# Fitting an antibody to a Campylobacter DUF1018 protein

The surface covered by this antibody Fv had three parts: a helix near the target's N terminus, a second helix farther along the chain, and the loop that followed it. The light chain lay across the two helices, while the heavy chain reached from the second helix along the loop. The target was a DUF1018 domain-containing protein from Campylobacter, and the sequence shown may be only one domain of it.

Target: MTEKQAMLRRQLLSKIHTHKRYKELKASDAWETFLDCHFKICSSAKLSIKELYSCLDLLNGAINSVDEIDFKGREVIARDKKAISSAAQVDRIKELMKIIGWDELRLKKFVIKQLKIIADPFKMSVKNSSKLIYILGKIAKDKKA

Starting antibody: VH: QVQLQESGPGLVAPSQSLSITCTVSGFSLSNYGLNWVRQPPGKGLEWLGMIYVEGDTYYNSALKSRLSISKDNSKSQVFLKMNSLHTDDTARYYCARPIRGFRHYWGQGTTLTVSS VL: DIVLTQSPASLSASVGETVTITCRASGNVGFFLAWYQQKQGKSPQLLVYSVFLDEDGVPSRFSGSGSGTQYSLKINSLQPEDFGSYYCQHYDDNPWTFGGGTKLEIK

Predicted complex (target, then binder):
């Protein structure tokens, strides 16, 4: 999923979750039933871009029914979630370790104890590797100052 | 099969009123709204308005005082009414399903000529 | 109301060339801009929505881009079937509007 697609998804989800009708369905404990009825799914975060547009149209009253489920679009979202860290992410972690002065043992302890992630820091998911890079970047910035 | 078909009078005198019908099949107007768009000969597309499932209507600001969109779900028909016709209203008139979400569809259009 | 200004109004090109059509909006339309193709005597057909997303079945040689008030449609390696008229449209809130169109002719 590209950065532009991710930005569009965030904007569509924001429009959905601030919609008056979403708030009414949520307050009546009917939101998940609404999603199940129209999309056979329990979370709007799993909807494709096409399905998010249809969801907005349903909330706005432009349509009352959805003709199809976008299985291809849903697979793209699921694939992103399962991606393993890249060589570039691993290289960035090692670069930051060098700046901070940490060896692999110190990094491993940090990930387990501070981040509560029980994984090899060089073979984690893309999401967890990005989190580690962000935190190490903040620590490195403090050392360089 | 989703189909939209426009029908209208073809030729109308200036200052008269127009009614064009969009007849739909393959889906229900209780589930989908529609747009109206026109195209004068040799010119570009002009959005006229839309009707939502619950009956809410929205119109082109310049034409709003002369336009009315309504529907009859039981007949699978949407109606475009325009008053006080001018020769400038000569165009091909289309109905179309909205582009948001899945699958968009256009009718083939029907030509209206406004002439004495 | 948002006014969409397309340029050029007409364009002559040969098969195999790459062309770019532009659409300038009088206000920010964000991601809610689409491109349509209309062949002579036919109804318009959606090519691109959300600025950059190709509709299903649209060849990859069509690509959209832009942000804010400046948008474009690029057609790489023109094919004989690409000649016709092209329209941008915004579909955010309230009155939807079309651009004035660009006629693409074979040289």

Every structure here was modelled, and each effect on binding came from a calculation rather than an experiment.

Heavy- and light-chain residues carry the prefixes H: and L:, while target residues have none. Numbering runs sequentially along each chain instead of following an antibody scheme. Each variant was made from the best design so far, called the template, and was compared with it.

## The light chain on the two helices

The first variant carried L:F32L, in CDR-L1. The original phenylalanine bridged the helices, lying against L12 and K15 on the first and Y53 on the second. The mutation was computed to be highly unfavorable. No reliable binding arrangement emerged, so the leucine's contacts could not be described. Leucine is hydrophobic too, but it is shorter and has no flat face, which suggested that spanning these residues called for a ring.

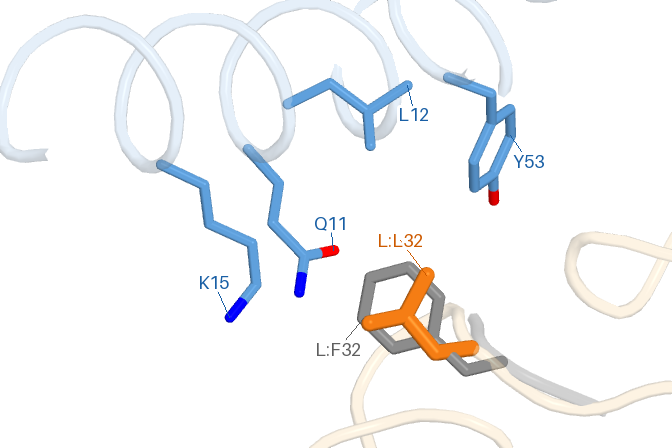
L:F32L is shown beside Q11, L12, K15 and Y53, with the old side chain in gray, the new one in orange and target residues in blue. Each close-up shows one of several predicted models, with close polar atoms joined by dashes; the text follows the consensus of the predictions, so the two can differ.

L:D56V replaced a CDR-L2 aspartate that formed a salt bridge with K50 on the second helix. The calculation disfavored it. Valine only grazed the lysine, and elsewhere H:Y32 lost its hydrogen bond to the backbone of D67. Leaving a positive charge without its acidic partner was the likeliest cost.

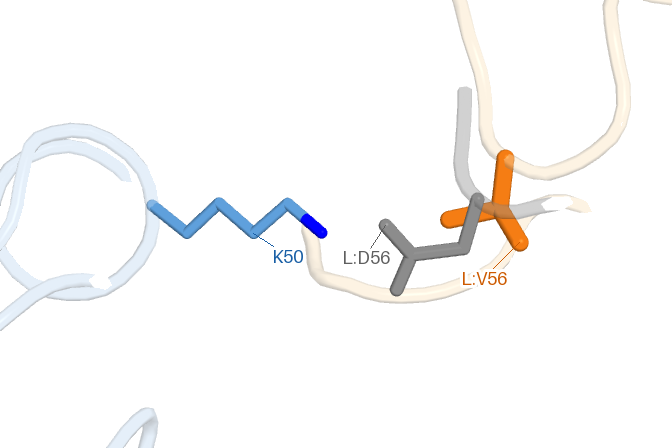
L:D56V is shown with the target's K50.

## Contacts spread across both chains

H:Y52F/H:R103Y/L:E55D/L:Y91L altered several regions at once. In the template, H:Y52 rested on N60, G61 and A62, where the second helix gave way to the loop, and H:R103 formed a salt bridge with E68. L:E55 was at the fringe of K50, while L:Y91 both packed against Y53 and hydrogen-bonded to it. The combination was predicted to destabilize the complex severely, and the model could not place the antibody with confidence. A hydroxyl, a positive charge and an aromatic side chain had been removed and an acid shortened, so no single mutation could be blamed.

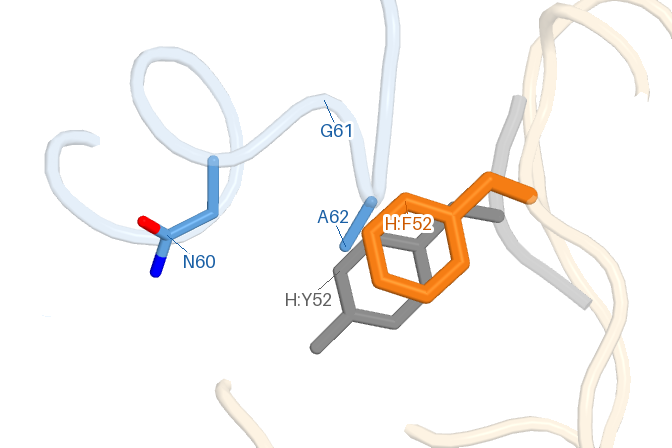
H:Y52F, one of this variant's mutations, is shown with N60, G61 and A62.

In CDR-H3, H:R100V removed an arginine that lay against Y53 and D57 and paired with the charge of D57. The exchange was predicted to be harmless, though it brought no gain. Valine kept the packing on Y53 but gave up D57, and the bond from H:Y32 to the D67 backbone also disappeared. This salt bridge seemed dispensable. Charge pairs on a protein surface compete with water, and their net value varies greatly.

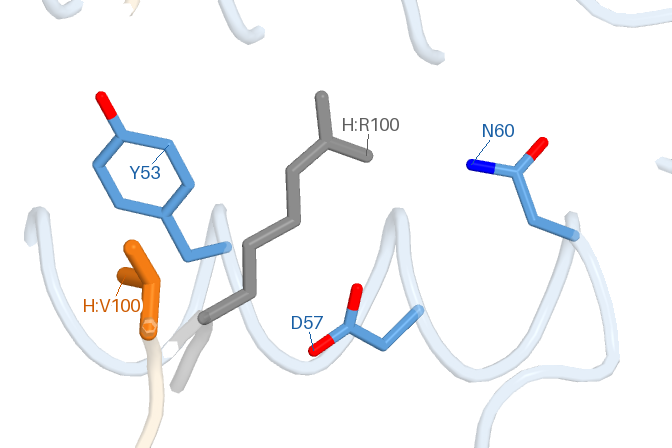
H:R100V is shown with Y53, D57 and N60.

## The first helix and the nearby light-chain loops

L:F52L changed the CDR-L2 phenylalanine that covered K4, Q5 and L8 at the start of the first helix. The calculation strongly disfavored this variant and gave no dependable pose from which to read contacts. Lysine and glutamine have hydrocarbon stems beneath their polar tips, and together with L8 these may have formed a patch better covered by a broad ring than by leucine.

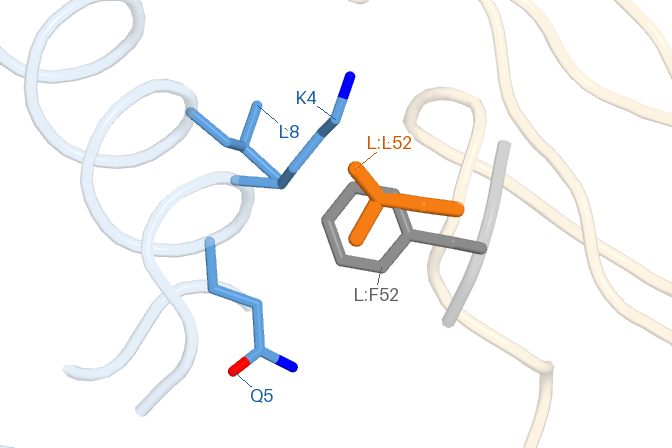
L:F52L is shown with K4, Q5 and L8.

L:D92G removed the side chain of a CDR-L3 aspartate that made only marginal contact with K15. It was predicted to be harmful. Glycine had no lasting contact with the target, and other interactions went missing: L:F32 with L12, H:R100 packing with D57, and the backbone hydrogen bond from H:S30 to N64. The acid may have attracted K15 even without close contact, or the flexibility of glycine may have loosened the loop.

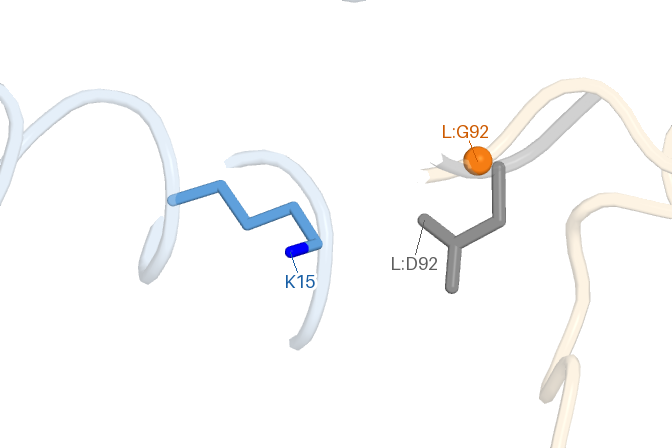
L:D92G is shown with the target's K15.

## CDR-H3 beside the second helix

H:G101M placed a long side chain where glycine had just brushed K50, Y53, S54 and D57. It was computed to be neutral, and the template was kept. Methionine reached I63 in the target loop. There was evidently room for it in the model, but an added hydrophobic contact did not by itself improve the prediction.

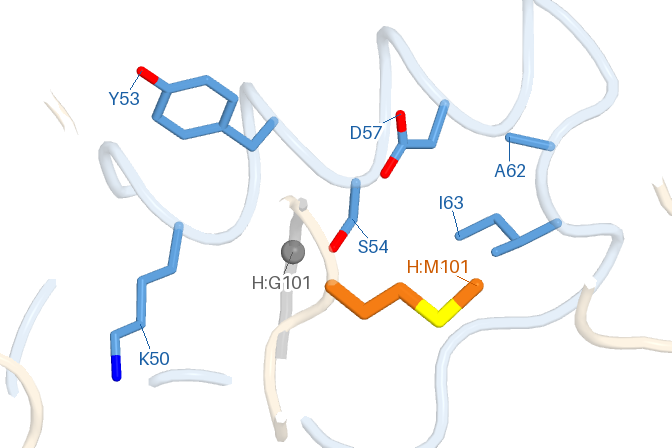
H:G101M is shown with K50, Y53, S54, D57, A62 and I63.

## Light-chain side chains along the first helix

L:F32Y returned to the phenylalanine that lay against L12, K15 and Y53. This variant was favored by the calculation and became the template. Tyrosine packed against the same residues, so the contacts alone did not explain the gain. Unlike leucine, it preserved the ring, and its hydroxyl may have suited the polar surroundings of Q11 and K15.

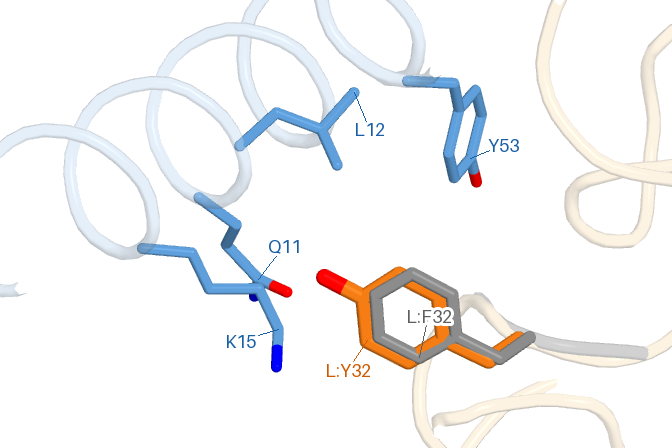
L:F32Y is shown with Q11, L12, K15 and Y53.

On this new template, L:F52V replaced the CDR-L2 ring, which now rested on K4 and Q5. The mutation was predicted to be very harmful. Valine scarcely reached K4, and L:Y49 no longer packed against K50. With both leucine and valine faring poorly, hydrophobicity alone appeared insufficient here, and the reach and area of phenylalanine probably mattered.

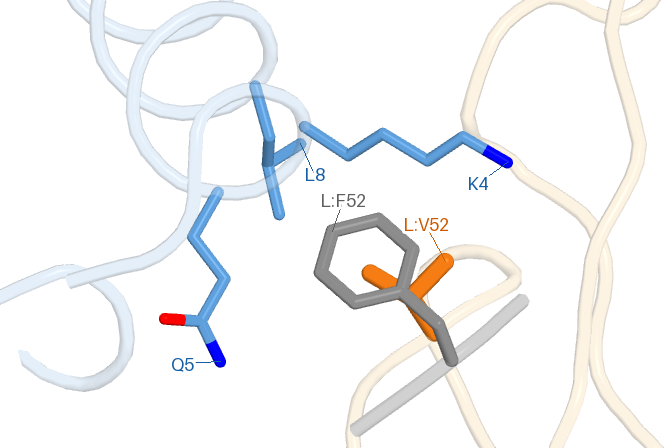
L:F52V is shown with K4, Q5 and L8.

## The target loop and the surroundings of Y53

The next variant was H:L34F/H:V53T/H:G101S/L:Y91F. H:L34 had no regular contact with the target. H:V53 made a backbone-to-backbone hydrogen bond with G61 and lay against I63 and N64. H:G101 skimmed K50, Y53 and S54, and L:Y91 packed on Y53 and hydrogen-bonded to it. Together the mutations were predicted to stabilize the complex, and all were carried forward.

H:T53 kept the contacts of valine and added hydrogen bonds to N64 and the G61 backbone. H:F34 stayed away from the target, H:S101 lightly touched S54, D57, I63 and D67, and L:F91 retained the packing on Y53 without the hydrogen bond. Elsewhere, H:M50 met A62, L:S50 packed on Y53 and L:E55 formed a salt bridge with K50, while L:Y32 lost L12. Threonine offered an appealing explanation, since it has the shape of valine with a hydroxyl that can bond to an exposed loop. No variant isolated it, however, so the credit belonged to the group.

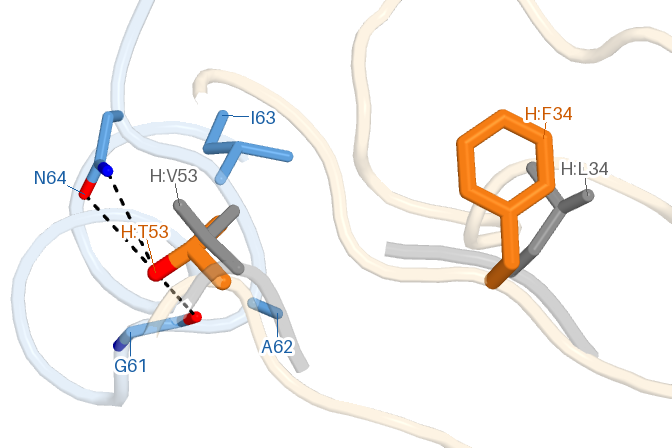
H:V53T and H:L34F are shown with G61, A62, I63 and N64.

H:F102Y added a hydroxyl to a CDR-H3 ring that sat against K50, E68 and D70. The calculation neither favored nor disfavored it, and it was not adopted. Tyrosine kept the same neighbors and gained no hydrogen bond. Charged residues nearby were apparently no guarantee that a hydroxyl would be useful.

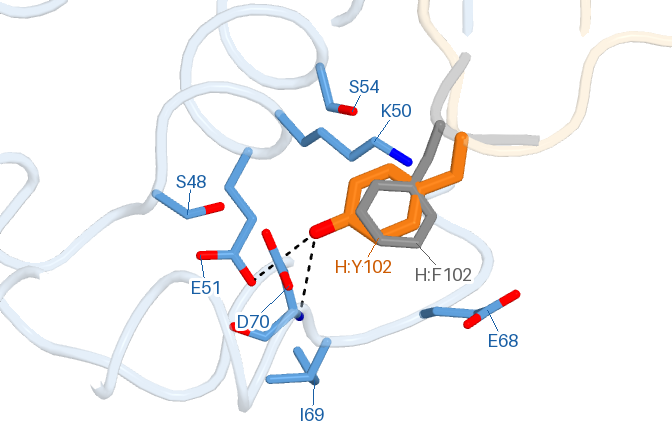
H:F102Y is shown with S48, K50, E51, S54, E68, I69 and D70.

H:G33M altered a CDR-H1 glycine whose backbone was hydrogen-bonded to that of A62. Predicted binding was essentially unchanged, so glycine stayed. Methionine preserved the bond and packed on A62, while H:Y32 gained contact with D67 and H:F102 with V66. In exchange, H:M50 lost A62, H:Y52 lost N60, and H:T53 lost its hydrogen bond to N64. The gains and losses may simply have cancelled.

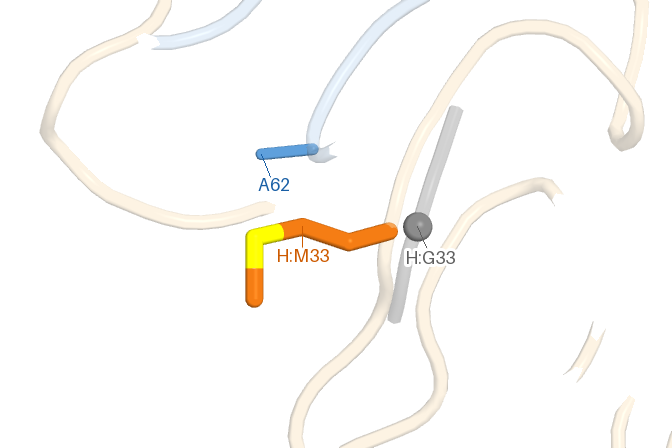
H:G33M is shown with the target's A62.

## CDR-L1 on the face of the first helix

L:F31L replaced a phenylalanine that lay across M7, L8 and Q11, on neighboring turns of the helix. The result was computed to be strongly unfavorable. Leucine still touched L8 and Q11 but no longer packed on M7. The likely cost was incomplete coverage of the hydrophobic patch formed by M7 and L8.

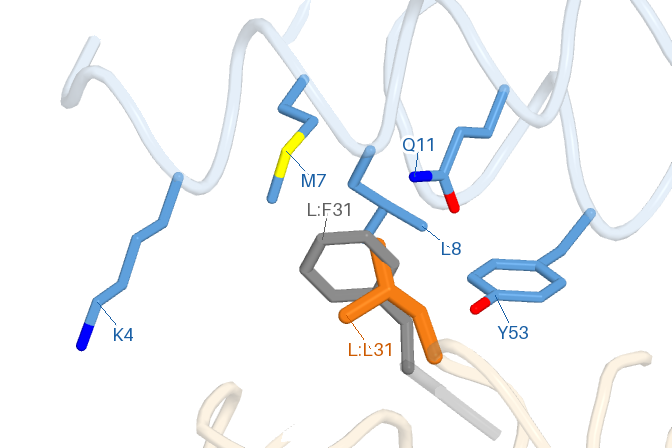
L:F31L is shown with K4, M7, L8, Q11 and Y53.

## The seat of CDR-H3

H:R100Q revisited the arginine that packed against Y53 and D57. In this template it made a backbone hydrogen bond to S54 as well as the salt bridge with D57. The mutation was predicted to be helpful, and the variant became the template.

Glutamine stayed on Y53 and hydrogen-bonded to S54. The surrounding contacts rearranged: the H:S101 backbone bonded to D57, H:P98 settled on I63 and H:Y32 met S65, while H:F102 left K50, E68 and D70. Valine had already suggested that the positive charge was unnecessary. Glutamine may have gone further by offering a neutral polar group that let the loop sit differently, although the two were tried on different templates.

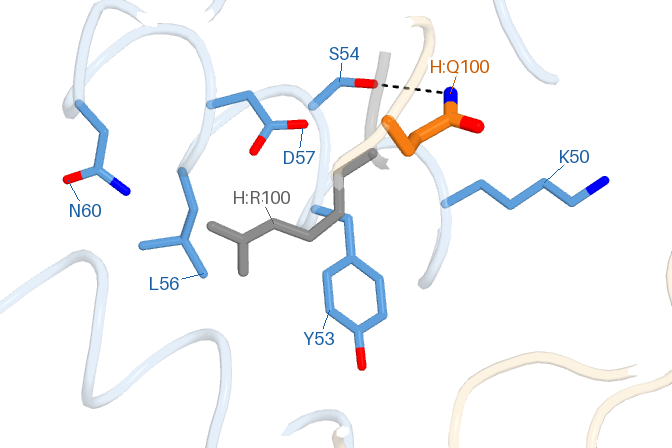
H:R100Q is shown with K50, Y53, S54, L56, D57 and N60.

H:P98I then changed the CDR-H3 proline that rested on I63. It was predicted to destabilize the complex greatly. Isoleucine made no consistent contact with the target. H:I99 took over I63, H:Q100 packed on D57 and H:S101 on Y53, but the hydrogen bond from H:Q100 to S54 was lost, as was the packing of H:Y32 on S65 and H:M50 on A62. Because proline restricts the backbone, these scattered shifts suggested that it had been holding the loop in shape.

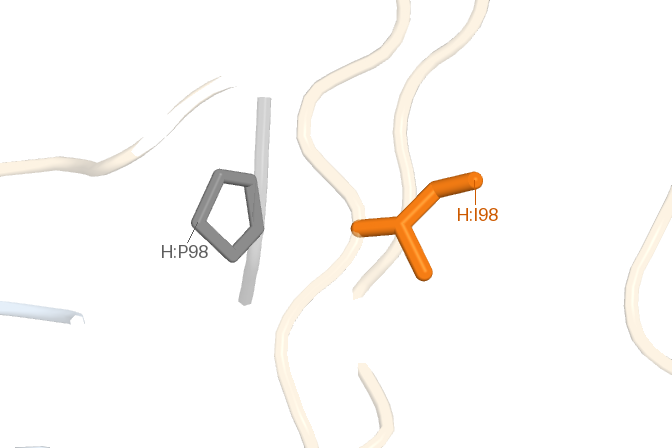
H:P98I is shown with the old binder laid onto the new pose and no target residue near enough to be drawn.

H:F102Y was tried again in the rearranged loop, where the phenylalanine now lay against Y53. It was computed to make no real difference, and phenylalanine was retained. Tyrosine kept the contact with Y53, and H:R103 was no longer close to the like-charged K50. Even with that possible repulsion eased, the hydroxyl appeared to offer no net benefit.

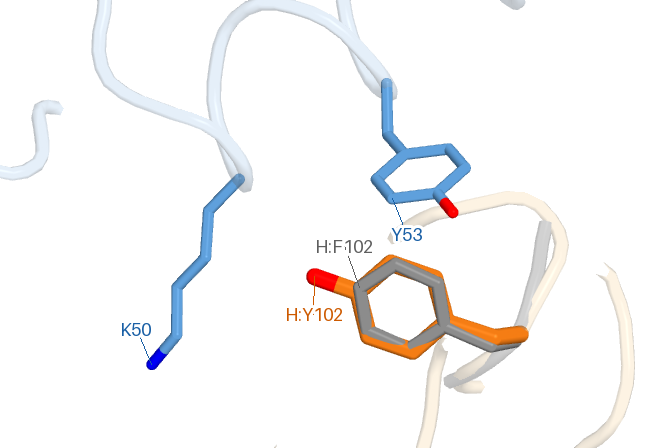
H:F102Y is shown with K50 and Y53.

## Aromatic residues across the interface

H:Y52N/H:F102M/L:F31W/L:Y32I exchanged four rings. H:Y52 covered N60, G61 and A62, and H:F102 touched Y53. L:F31 lay on M7, L8 and Q11, while L:Y32 packed against K15 and Y53 and by now hydrogen-bonded to Q11. The calculation disfavored the set by a wide margin.

H:N52 retained only G61, and H:M102 had no stable partner. L:W31 kept M7 and L8 but traded Q11 for K4, while L:I32 kept its packing and lost the hydrogen bond. L:S50 gained packing on Y53, but the salt bridge between L:E55 and K50 vanished, along with the contacts of H:Y32 with S65 and H:M50 with A62. The result agreed with the earlier cost of removing the ring at L:32, though the individual effects could not be separated.

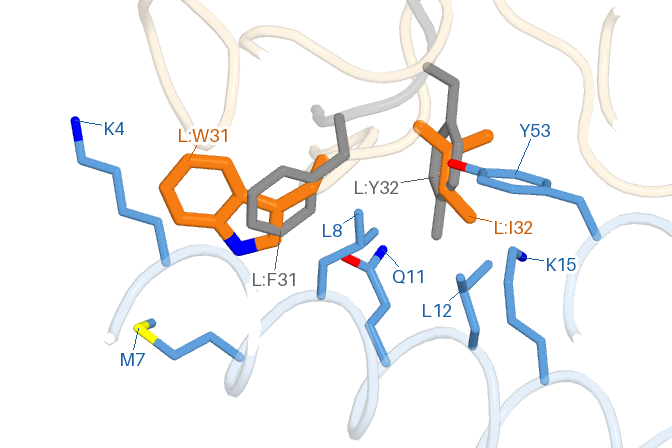
L:F31W and L:Y32I are shown with K4, M7, L8, Q11, L12, K15 and Y53.

## The resulting complex

The best design overall carried H:L34F/H:V53T/H:R100Q/H:G101S/L:F32Y/L:Y91F. The calculation strongly favored it over the starting antibody, and its interface was modelled with confidence.

Final antibody: VH: QVQLQESGPGLVAPSQSLSITCTVSGFSLSNYGFNWVRQPPGKGLEWLGMIYTEGDTYYNSALKSRLSISKDNSKSQVFLKMNSLHTDDTARYYCARPIQSFRHYWGQGTTLTVSS VL: DIVLTQSPASLSASVGETVTITCRASGNVGFYLAWYQQKQGKSPQLLVYSVFLDEDGVPSRFSGSGSGTQYSLKINSLQPEDFGSYYCQHFDDNPWTFGGGTKLEIK

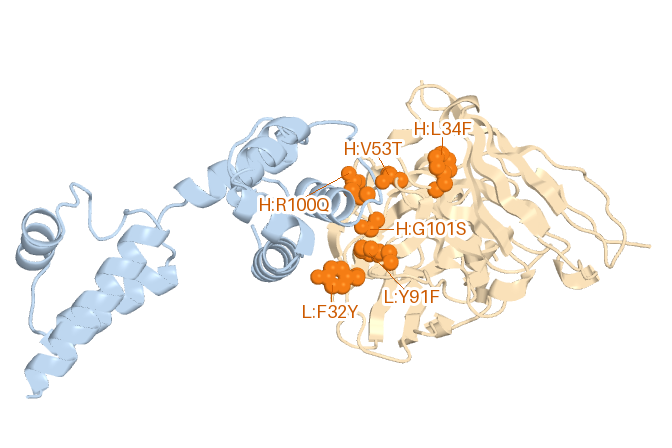
The whole final complex is shown with the target in pale blue, the binder in pale orange and the side chains that differ from the start as orange spheres.

## What the predictions favored on this target

On the first helix, the predictions favored aromatic rings: phenylalanine at L:31 over M7, L8 and Q11, phenylalanine at L:52 over K4 and Q5, and tyrosine at L:32 between Q11, K15 and Y53. Smaller aliphatic side chains at these positions were the clearest thing to avoid. Acidic partners for the target's lysines were also preferred, with L:D56 joining L:E55 at K50 and L:D92 pairing with K15 in the final model.

On the second helix, Y53 was the hub, surrounded by L:Y32, L:F91, H:Q100 and H:F102 and hydrogen-bonded to L:S50. The calculation preferred neutral, polar glutamine to arginine at H:100, and proline to isoleucine at H:98, probably for the shape it gave CDR-H3.

The target loop was held by backbone hydrogen bonds from H:S30, H:N31, H:G33 and H:T53, by the ring of H:Y52, and by a salt bridge from H:R97 to D67. Small hydroxyl-bearing residues at H:53 and H:101 suited the modelled interface, but were favored only as part of a group. Methionine at H:33 or H:101 and an added hydroxyl at H:102 brought no predicted gain.